The target was a phospholipase D-like domain-containing protein.

Target sequence: MRRITTAGAGETRQLNDLLQNLLVAELLAPSSRLWVLSPWISDIVVIDNASGQFKSVLPALPARPIRLTEVLIELARRGSDVRVIMRDEPRNAATGQRLTDLAPVGPRPTLLIRNTLHDKGIVSDRFHVHGSMNFTFFGQRVNQEGVTVVSDPDQIARAWVEYQNRYQLP

Starting binder sequence: MSFYEVLLSRFYILLKQVKKPEYKKIARKKIKELKKKLKAGGFSDEAIKKFEKEIVNYTSKFLAN

This is the structural model for those sequences.
């Protein structure tokens, strides 16, 4: 298990690079499942596509900064079982609305509300990123936070089971 | 250890897994970018080469038929 604590601008940049690159990797070879869990989720920019550098992977998206919901919708379209778990709170309304409005008929992210949710992470077949982050910190100055990246398949499998049991997820 | 090492390993694995040439191009570009980040973080060319050899050996063992 590898743990990197965010502190200062340099480590915040590393964390932002982590999220962007993990999501690009998922777009290139989608996992069977990808879940985002956080009490609060802002629809932050996660991929810089301003020069159209990702057109071959994101042909339906314009040459501009790409938001989290847009990536999640595209992953679902490509066959990933994408789930977003968050609390029912006003600060989540915009993200929830975008997942509903932007999603096409057919494969789309499943939005699940769990008001007891306190875990923060992204988990796929290939990684588990978790820690004291809310998805409102990427691209902004943040206080020092601990974030862990796990790539061990057995530990990822245990995290899946723990989330499913803890939050009664299908 | 840094996030860039984890990411570099991921993109080398993807380079072997993806079939579309345009996807391979993106993965190669990411590998170049991540190596630049490792150098900026103080890794020597030799350390990066050693890490790349470890990735190749790991992927060869697990991708072997």
């Amino acid at each position: 298990m590898r743990r990197i604590t965010t502190a200062g601008a340099g480590e915040t940049r590393q964390l932002n690079d982590l999220l962007q690159n993990l999501l690009v990797a998922e777009l290139l070879a989608p996992s069977s499942r990808l879940w985002v869990l956080s009490p609060w989720i802002s629809d932050i920019v996660v991929i810089d596509n301003a020069s159209g550098q990702f057109k071959s992977v994101l042909p339906a998206l314009p040459a501009r900064p790409i938001r989290l919901t847009e990536v999640l919708i595209e992953l679902a379209r490509r066959g990933s079982d994408v789930r977003v778990i968050m609390r029912d709170e006003p600060r989540n309304a915009a993200t929830g609305q975008r997942l509903t409005d932007l999603a096409p008929v057919g494969p789309r992210p499943t939005l699940l509300i769990r008001n007891t949710l306190h875990d923060k992470g992204i988990v796929s077949d290939r990684f588990h990123v978790h820690g004291s982050m809310n998805f409102t910190f990427f691209g902004q100055r943040v206080n020092q936070e601990g974030v862990t990246v796990v790539s061990d398949p057995d530990q990822i499998a245990r995290a899946w089971v723990e989330y499913q049991n803890r939050y009664q997820l299908p | 250890m840094s996030f860039y090492e984890v990411l570099l390993s991921r993109f080398y694995i993807l380079l072997k897994q993806v079939k579309k040439p345009e996807y391979k191009k993106i993965a190669r570009k990411k590998i170049k970018e991540l190596k630049k980040k490792l150098k900026a973080g103080g890794f020597s060319d030799e350390a990066i080469k050693k890490f790349e050899k470890e990735i190749v050996n790991y992927t060869s063992k697990f991708l072997a038929n």

All structures, and all judgments of whether a change helped, hurt or preserved binding, were computed rather than measured.

The first mutant of the binder was Arg10Ile+Leu14Val+Phe62Trp. In its first helix, Arg10 lay against target Arg126, and Leu14 against target Ala25 and Leu28. Phe62, in the third helix, had no steady partner. The combination was predicted to improve binding and became the working design. Ile10 only grazed the target, Val14 kept the old contacts and added target Arg126, and Trp62 settled against target Arg126 and Pro153. Binder Gln17 and Tyr58 gained hydrogen bonds to target Arg126 and the Ser151 backbone, respectively, although some packing was lost elsewhere. Removing a positive charge beside the target's arginine probably let the binder close around it, but the larger ring at 62 may also have contributed.

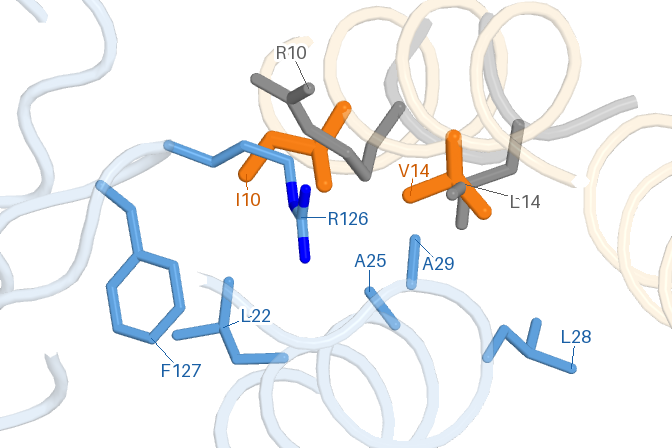
Leu14Val and Arg10Ile, with old side chains in gray, new ones in orange, and target residues including Ala25, Leu28 and Arg126 in blue. Only one of the repeated predictions is pictured each time, with dashes for its possible hydrogen bonds; only those that persist from model to model count as bonds in the text.

Next came Glu5Trp+Gln17Val+Trp62Leu. Binder Glu5 had formed a salt bridge with target Arg2, while Gln17 and Trp62 both held target Arg126. The result was a large predicted loss, and the changes were dropped. The model could not place this binder reliably, so there were no new contacts to read. Giving up two polar interactions and a broad ring together may have been too costly.

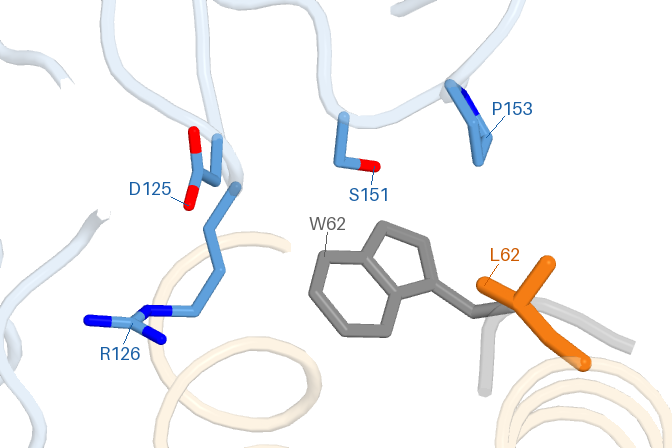
Trp62Leu laid onto the working design's pose, near target Arg126 and Pro153.

In Ser2Tyr+Phe11Val+Val18Phe, the most connected of the old residues was Phe11, which reached from the first helix to target Asn21, Val24, Ala25 and Leu28. In the binder's loops, Ser2 had brushed target Ile4 and Val18 had touched target Leu28. This mutant was expected to be a far weaker binder. No dependable bound arrangement emerged. A small valine probably could not cover the stretch of target helix that phenylalanine had spanned, though the two bulky additions could also have interfered.

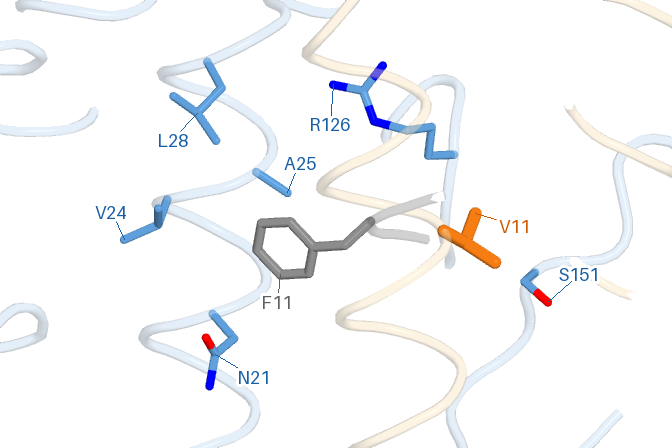
Phe11Val overlaid on the working design's pose, with target Asn21, Val24, Ala25 and Leu28.

Tyr23Trp+Trp62Leu+Asn65Met brought in the second helix, where Tyr23 had rested on target Leu28 and Val57 and hydrogen-bonded to target Arg78. Trp62 had covered target Arg126 and Pro153, and the binder's terminal Asn65 had no regular contact. These changes were predicted to be strongly deleterious, and the binder's position became uncertain. Tryptophan lacks tyrosine's hydroxyl and leucine offers less surface than tryptophan, so two separate patches may have suffered.

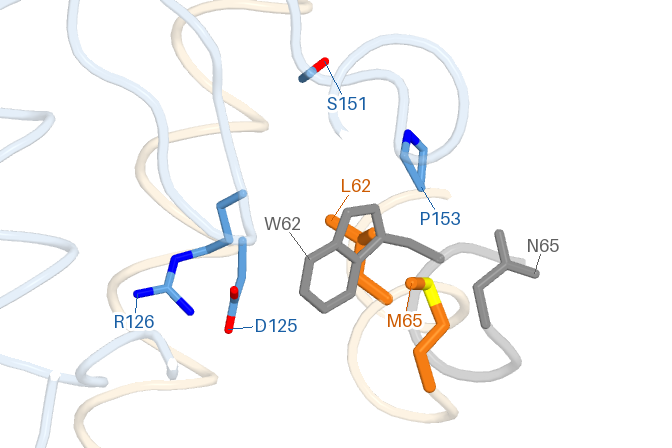
Trp62Leu and Asn65Met superimposed on the working design's pose, beside target Arg126, Ser151 and Pro153.

The following mutant was Phe11Tyr+Gln17Ile+Tyr58Leu. Phe11 had occupied the patch around target Val24 and Ala25, Gln17 had bonded to target Arg126, and Tyr58 had engaged target Ser151 and Pro153. By the model, it was much less likely to bind, with no convincing complex. A hydroxyl is costly to bury on a mostly nonpolar patch, but the lost hydrogen bonds offered another explanation.

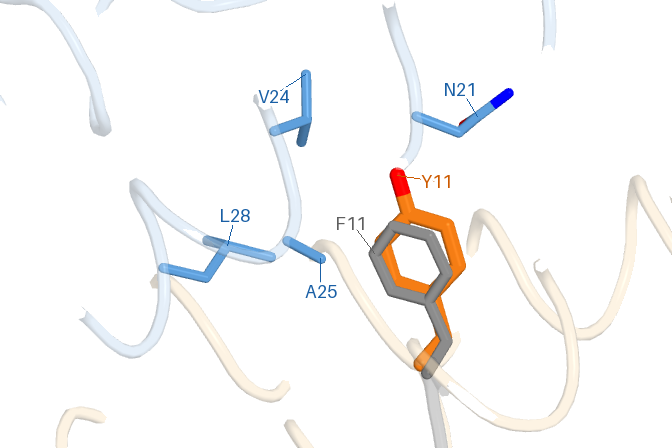
Phe11Tyr laid onto the working design's pose, facing target Asn21, Val24, Ala25 and Leu28.

Lys30Phe+Tyr58Phe+Trp62Phe put phenylalanine at three sites. Lys30, in the second helix, had hydrogen-bonded to target Asn21 and leaned on target Phe54, while Tyr58 and Trp62 shared target Pro153. The mutant was predicted to impair binding severely. Without a trustworthy structure, the cause could have been either a rigid ring replacing the flexible lysine or the trimming of the third helix's aromatics.

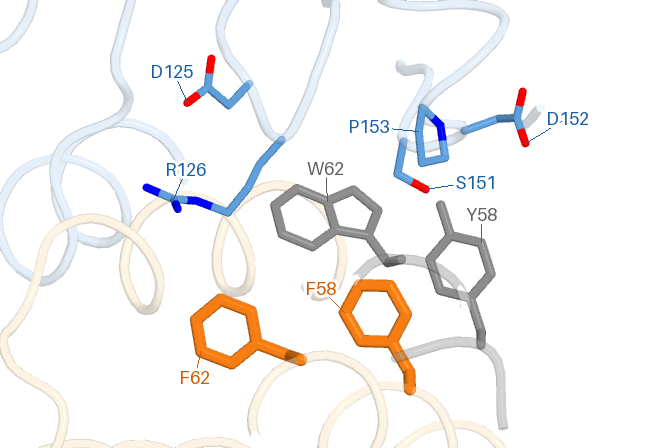
Trp62Phe and Tyr58Phe overlaid on the working design's pose, near target Arg126, Ser151 and Pro153.

Glu54Asp+Tyr58Phe+Trp62Phe made the same two changes beside target Pro153, now with one at binder Glu54, which had no lasting target contact. It was predicted to be neutral, and the working design stayed. Phe58 lay against target Ser151 and Pro153, and Phe62 against target Arg126 and Pro153. Plain rings apparently sufficed here without the tyrosine's hydrogen bond, which cast suspicion on Lys30Phe in the previous mutant.

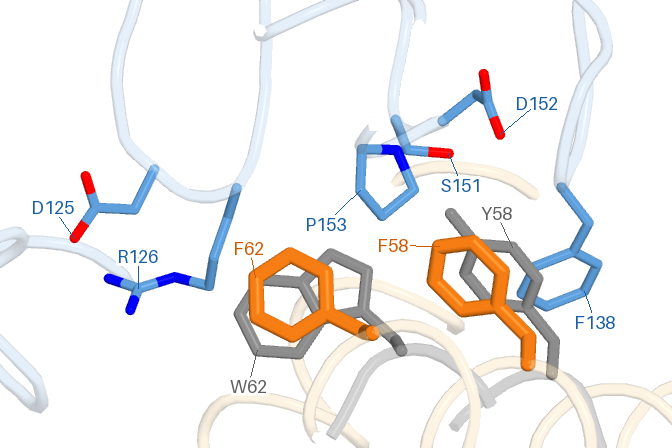
Trp62Phe and Tyr58Phe with target Arg126, Ser151, Asp152 and Pro153.

Then came Lys30Met+Gly41Glu+Ser60Lys. Of the old residues, only Lys30 had steady partners, target Asn21 and Phe54. The outcome was a predicted gain, and this mutant became the working design. Met30 nestled against target Val24 and Phe54, Glu41 in the second helix hydrogen-bonded to target Gln14, and Lys60 made no consistent contact. Flexible, uncharged methionine plausibly suited those nonpolar neighbors, although the new hydrogen bond could equally have earned the gain.

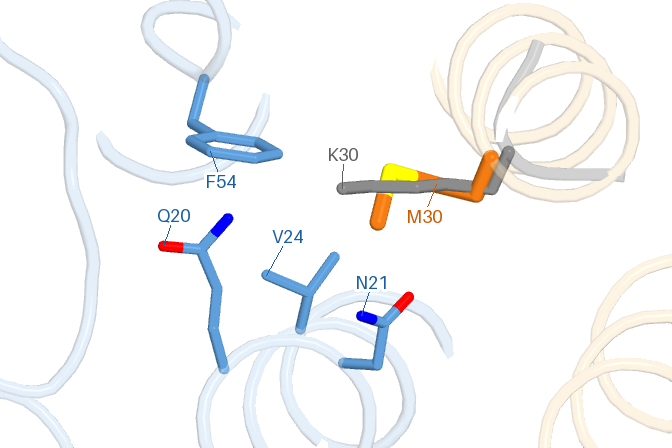
Lys30Met among target Gln20, Asn21, Val24 and Phe54.

On that background, Met1Phe+Ala27Leu+Phe51Leu changed three peripheral residues. Ala27 had just reached target Leu28, and the others had no steady partner. Predicted binding was essentially unchanged, so the changes were not kept. Phe1 met target Thr5 and Leu27 pressed on target Leu28, but binder Phe11 lost target Val24 and Leu28. New contacts at the edges may have been offset by looser packing in the middle.

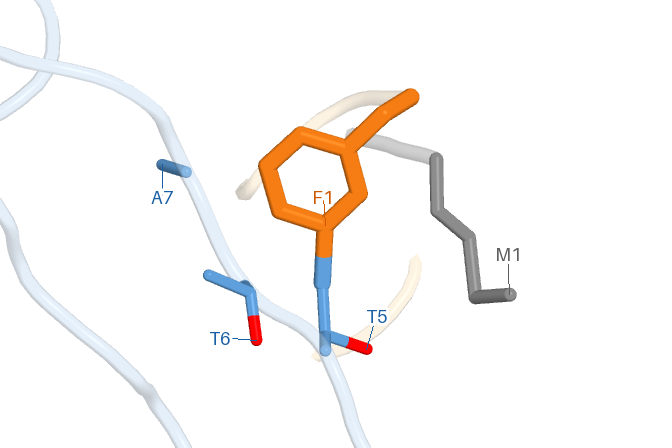
Met1Phe beside target Thr5, Thr6 and Ala7.

Tyr4Asn+Phe11Val+Ile55Leu replaced a first-helix tyrosine bonded to target Asp17, the ring lying across target Asn21 to Leu28, and a third-helix isoleucine with no regular contact. The mutant was expected to bind far more weakly, and its placement was unresolved. This second setback involving Phe11Val strengthened the case for the ring, though shortening Tyr4 may have added to the damage.

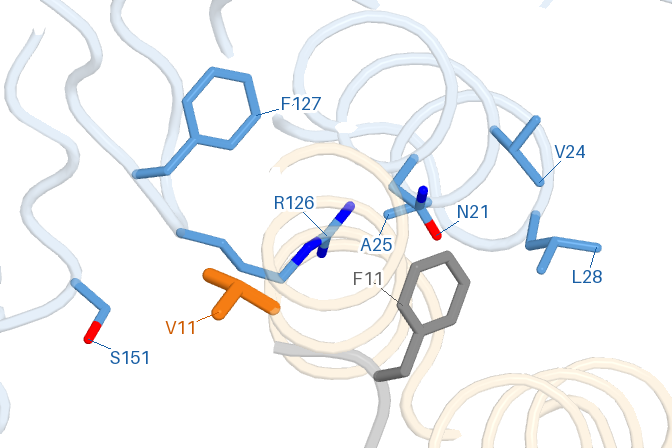
Phe11Val superimposed on the working design's pose, near target Asn21, Val24, Ala25 and Leu28.

Leu34Ile+Tyr58Phe+Trp62Phe returned to the aromatic pair on target Pro153, along with second-helix Leu34, which had skimmed target Asn21. A large loss of binding was predicted, with no reliable complex. The old contacts did not explain it, since the same pair of changes had been tolerated earlier. Isoleucine, branched close to the backbone, may have disturbed the helix, or the pair may have mattered more in this working design.

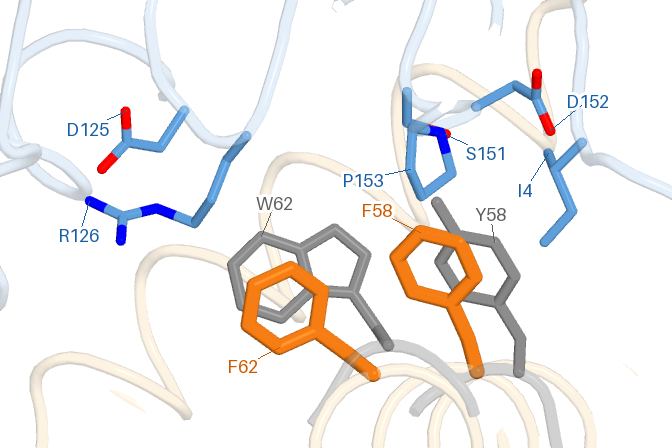
Tyr58Phe and Trp62Phe laid onto the working design's pose, with target Arg126, Ser151 and Pro153.

Leu7Trp+Phe11Arg+Val18Tyr ran along the first helix and the loop after it. Leu7 had fitted against target Leu18, Asn21 and Leu22, while Phe11 and Val18 shared target Leu28. The changes were predicted to be highly deleterious, and the binder found no well-defined position. Extra bulk and a charge were probably hard to accommodate on this largely hydrophobic strip.

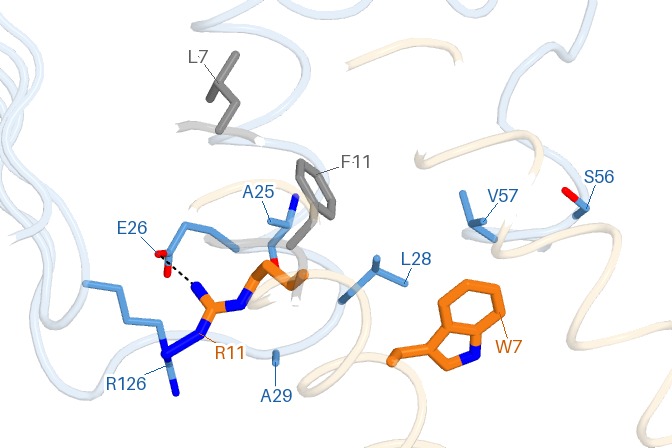
Phe11Arg and Leu7Trp, with target residues including Ala25, Leu28, Val57 and Arg126.

In Val6Leu+Ala27Trp+Tyr58Arg, Val6 had touched target Val149, Ala27 had lain at the edge of target Leu28, and Tyr58 had held target Ser151 and Pro153. The model rated the mutant far less likely to bind and gave no credible arrangement. Tryptophan may have been too large for an alanine's space, and arginine may have restored repulsion near target Arg126.

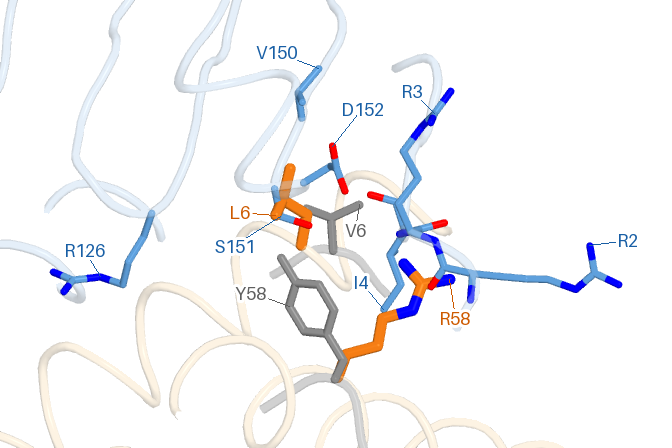
Val6Leu and Tyr58Arg overlaid on the working design's pose, near target Arg2, Ile4, Arg126 and Ser151.

Phe11Ile+Glu22Asp+Glu41Asp changed the ring beside target Val24 and Ala25 and two second-helix glutamates, Glu22 touching target Ser56 and Glu41 bonded to target Gln14. It was predicted to impair binding greatly, leaving the new contacts uncertain. Hydrophobic character alone seemed insufficient at position 11, although the shorter aspartates might also have fallen short of their partners.

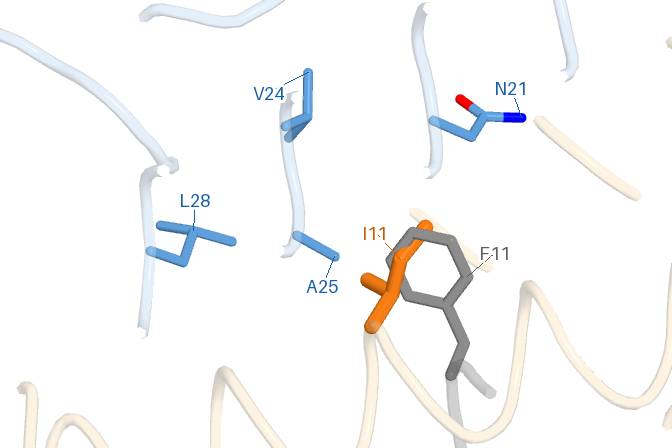
Phe11Ile with target Asn21, Val24, Ala25 and Leu28.

The next mutant was Met1Tyr+Ser9Met+Tyr58Asp. Binder Met1 had no steady partner, Ser9 had grazed target Ser151, and Tyr58 had bonded to that serine's backbone while resting on target Pro153. The changes were predicted to be neutral and were left behind. All three new side chains made only glancing contact, but binder Trp62 now bonded to the target's Ser151 backbone and binder Asn65 reached target Pro153. These neighbors apparently took over the tyrosine's role.

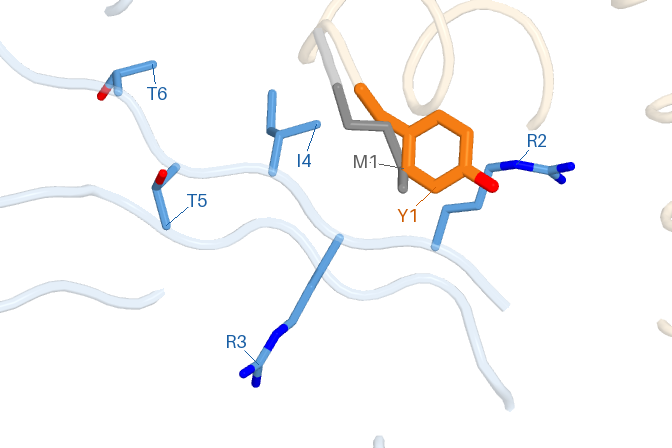
Met1Tyr alongside target Arg2 through Thr6.

Phe11Ile+Tyr23Arg+Ile26Gln altered three residues that converged on target Leu28, with Tyr23 and Ile26 also covering target Val57. The result was expected to be a much weaker binder. The binder shifted, none of the new residues kept a steady contact, and its Val14, Val18 and Met30 lost packing as well. Removing a ring and adding two polar side chains probably dismantled the hydrophobic cluster.

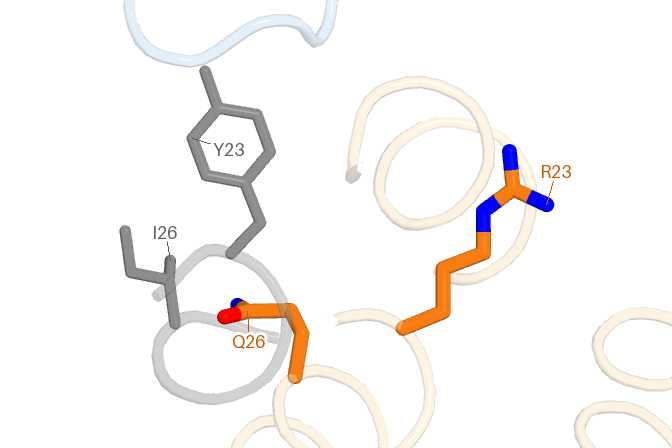
Tyr23Arg and Ile26Gln, with the old binder laid onto the mutant's pose.

In Val14Trp+Ile26Met+Ile55Leu, Val14 had sat among target Ala25, Leu28 and Arg126, Ile26 had contacted target Leu28 and Val57, and Ile55 had no lasting partner. Here the predicted loss was large. Trp14 kept its neighbors and added a hydrogen bond to the target's Ala25 backbone, and Met26 added target Phe54. Yet the binder moved, its Phe11 losing target Val24 and Leu28 and its Val18 also losing Leu28. The bulky tryptophan may have won local contacts by prying the surrounding interface apart.

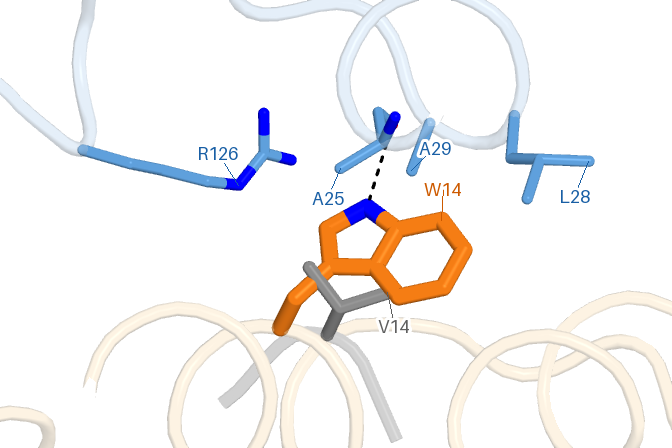
Val14Trp among target Ala25, Leu28, Ala29 and Arg126.

Phe3Tyr+Ile13Ala+Gln17His lay entirely in the first helix. Phe3 had rested on target Gln14, Asp17 and Leu18, while Ile13 and Gln17 held target Arg126. The mutant was predicted to impair binding and was not adopted. Tyr3 bonded to the target's Gln14 backbone, but Ala13 lost contact and His17 lay against target Ala29 instead. Binder Trp62 also left target Arg126, and binder Tyr4 and Tyr58 lost their hydrogen bonds. One new bond probably could not repay those losses.

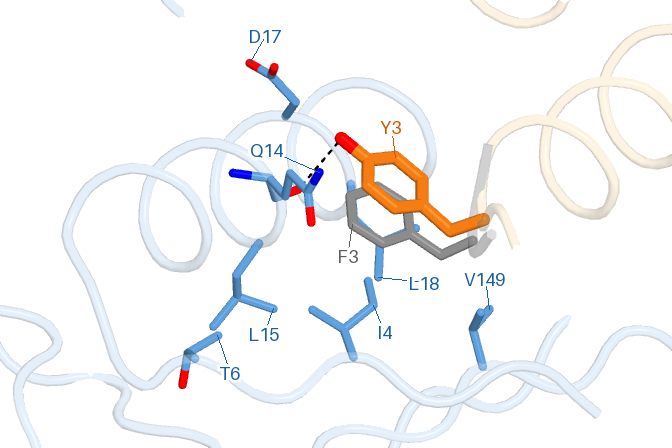
Phe3Tyr with target residues including Ile4, Gln14, Asp17 and Leu18.

The best design overall therefore carried Arg10Ile+Leu14Val+Lys30Met+Gly41Glu+Ser60Lys+Phe62Trp. It was expected to be a far stronger binder than the start, and its interface was modelled with confidence.

Final binder sequence: MSFYEVLLSIFYIVLKQVKKPEYKKIARKMIKELKKKLKAEGFSDEAIKKFEKEIVNYTKKWLAN

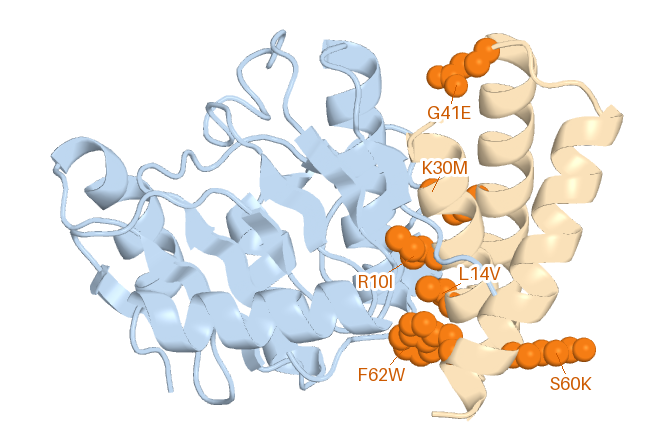
The whole final complex, with the target in pale blue, the binder in pale orange and side chains that differ from the start as orange spheres.

Taken together, the predictions favored a closely fitted hydrophobic face along the target helix from Gln14 to Leu28. Binder Phe3, Leu7, Phe11, Val14 and Val18 supplied it, and binder Tyr23, Ile26 and Met30 extended it toward target Phe54 and Val57. The pattern suggested phenylalanine at 11, a compact side chain at 14 and a flexible nonpolar one at 30, although no change was tested alone.

Around target Arg126 and Pro153, the predictions favored an uncharged binder residue at 10, nonpolar packing at 13, a hydrogen-bonding glutamine at 17 and an aromatic ring at 62, while position 58 was more negotiable. At the other end, they favored polar partners, with binder Tyr4 and Lys37 meeting target Asp17 and binder Glu41 meeting target Gln14.

The things to avoid, by the model, were positive charge beside target Arg126, polar replacements within the hydrophobic cluster, and oversized rings at binder positions 7, 14, 27 or 30. The most consistent warning concerned binder Phe11, since every mutant that replaced it suffered a large predicted loss.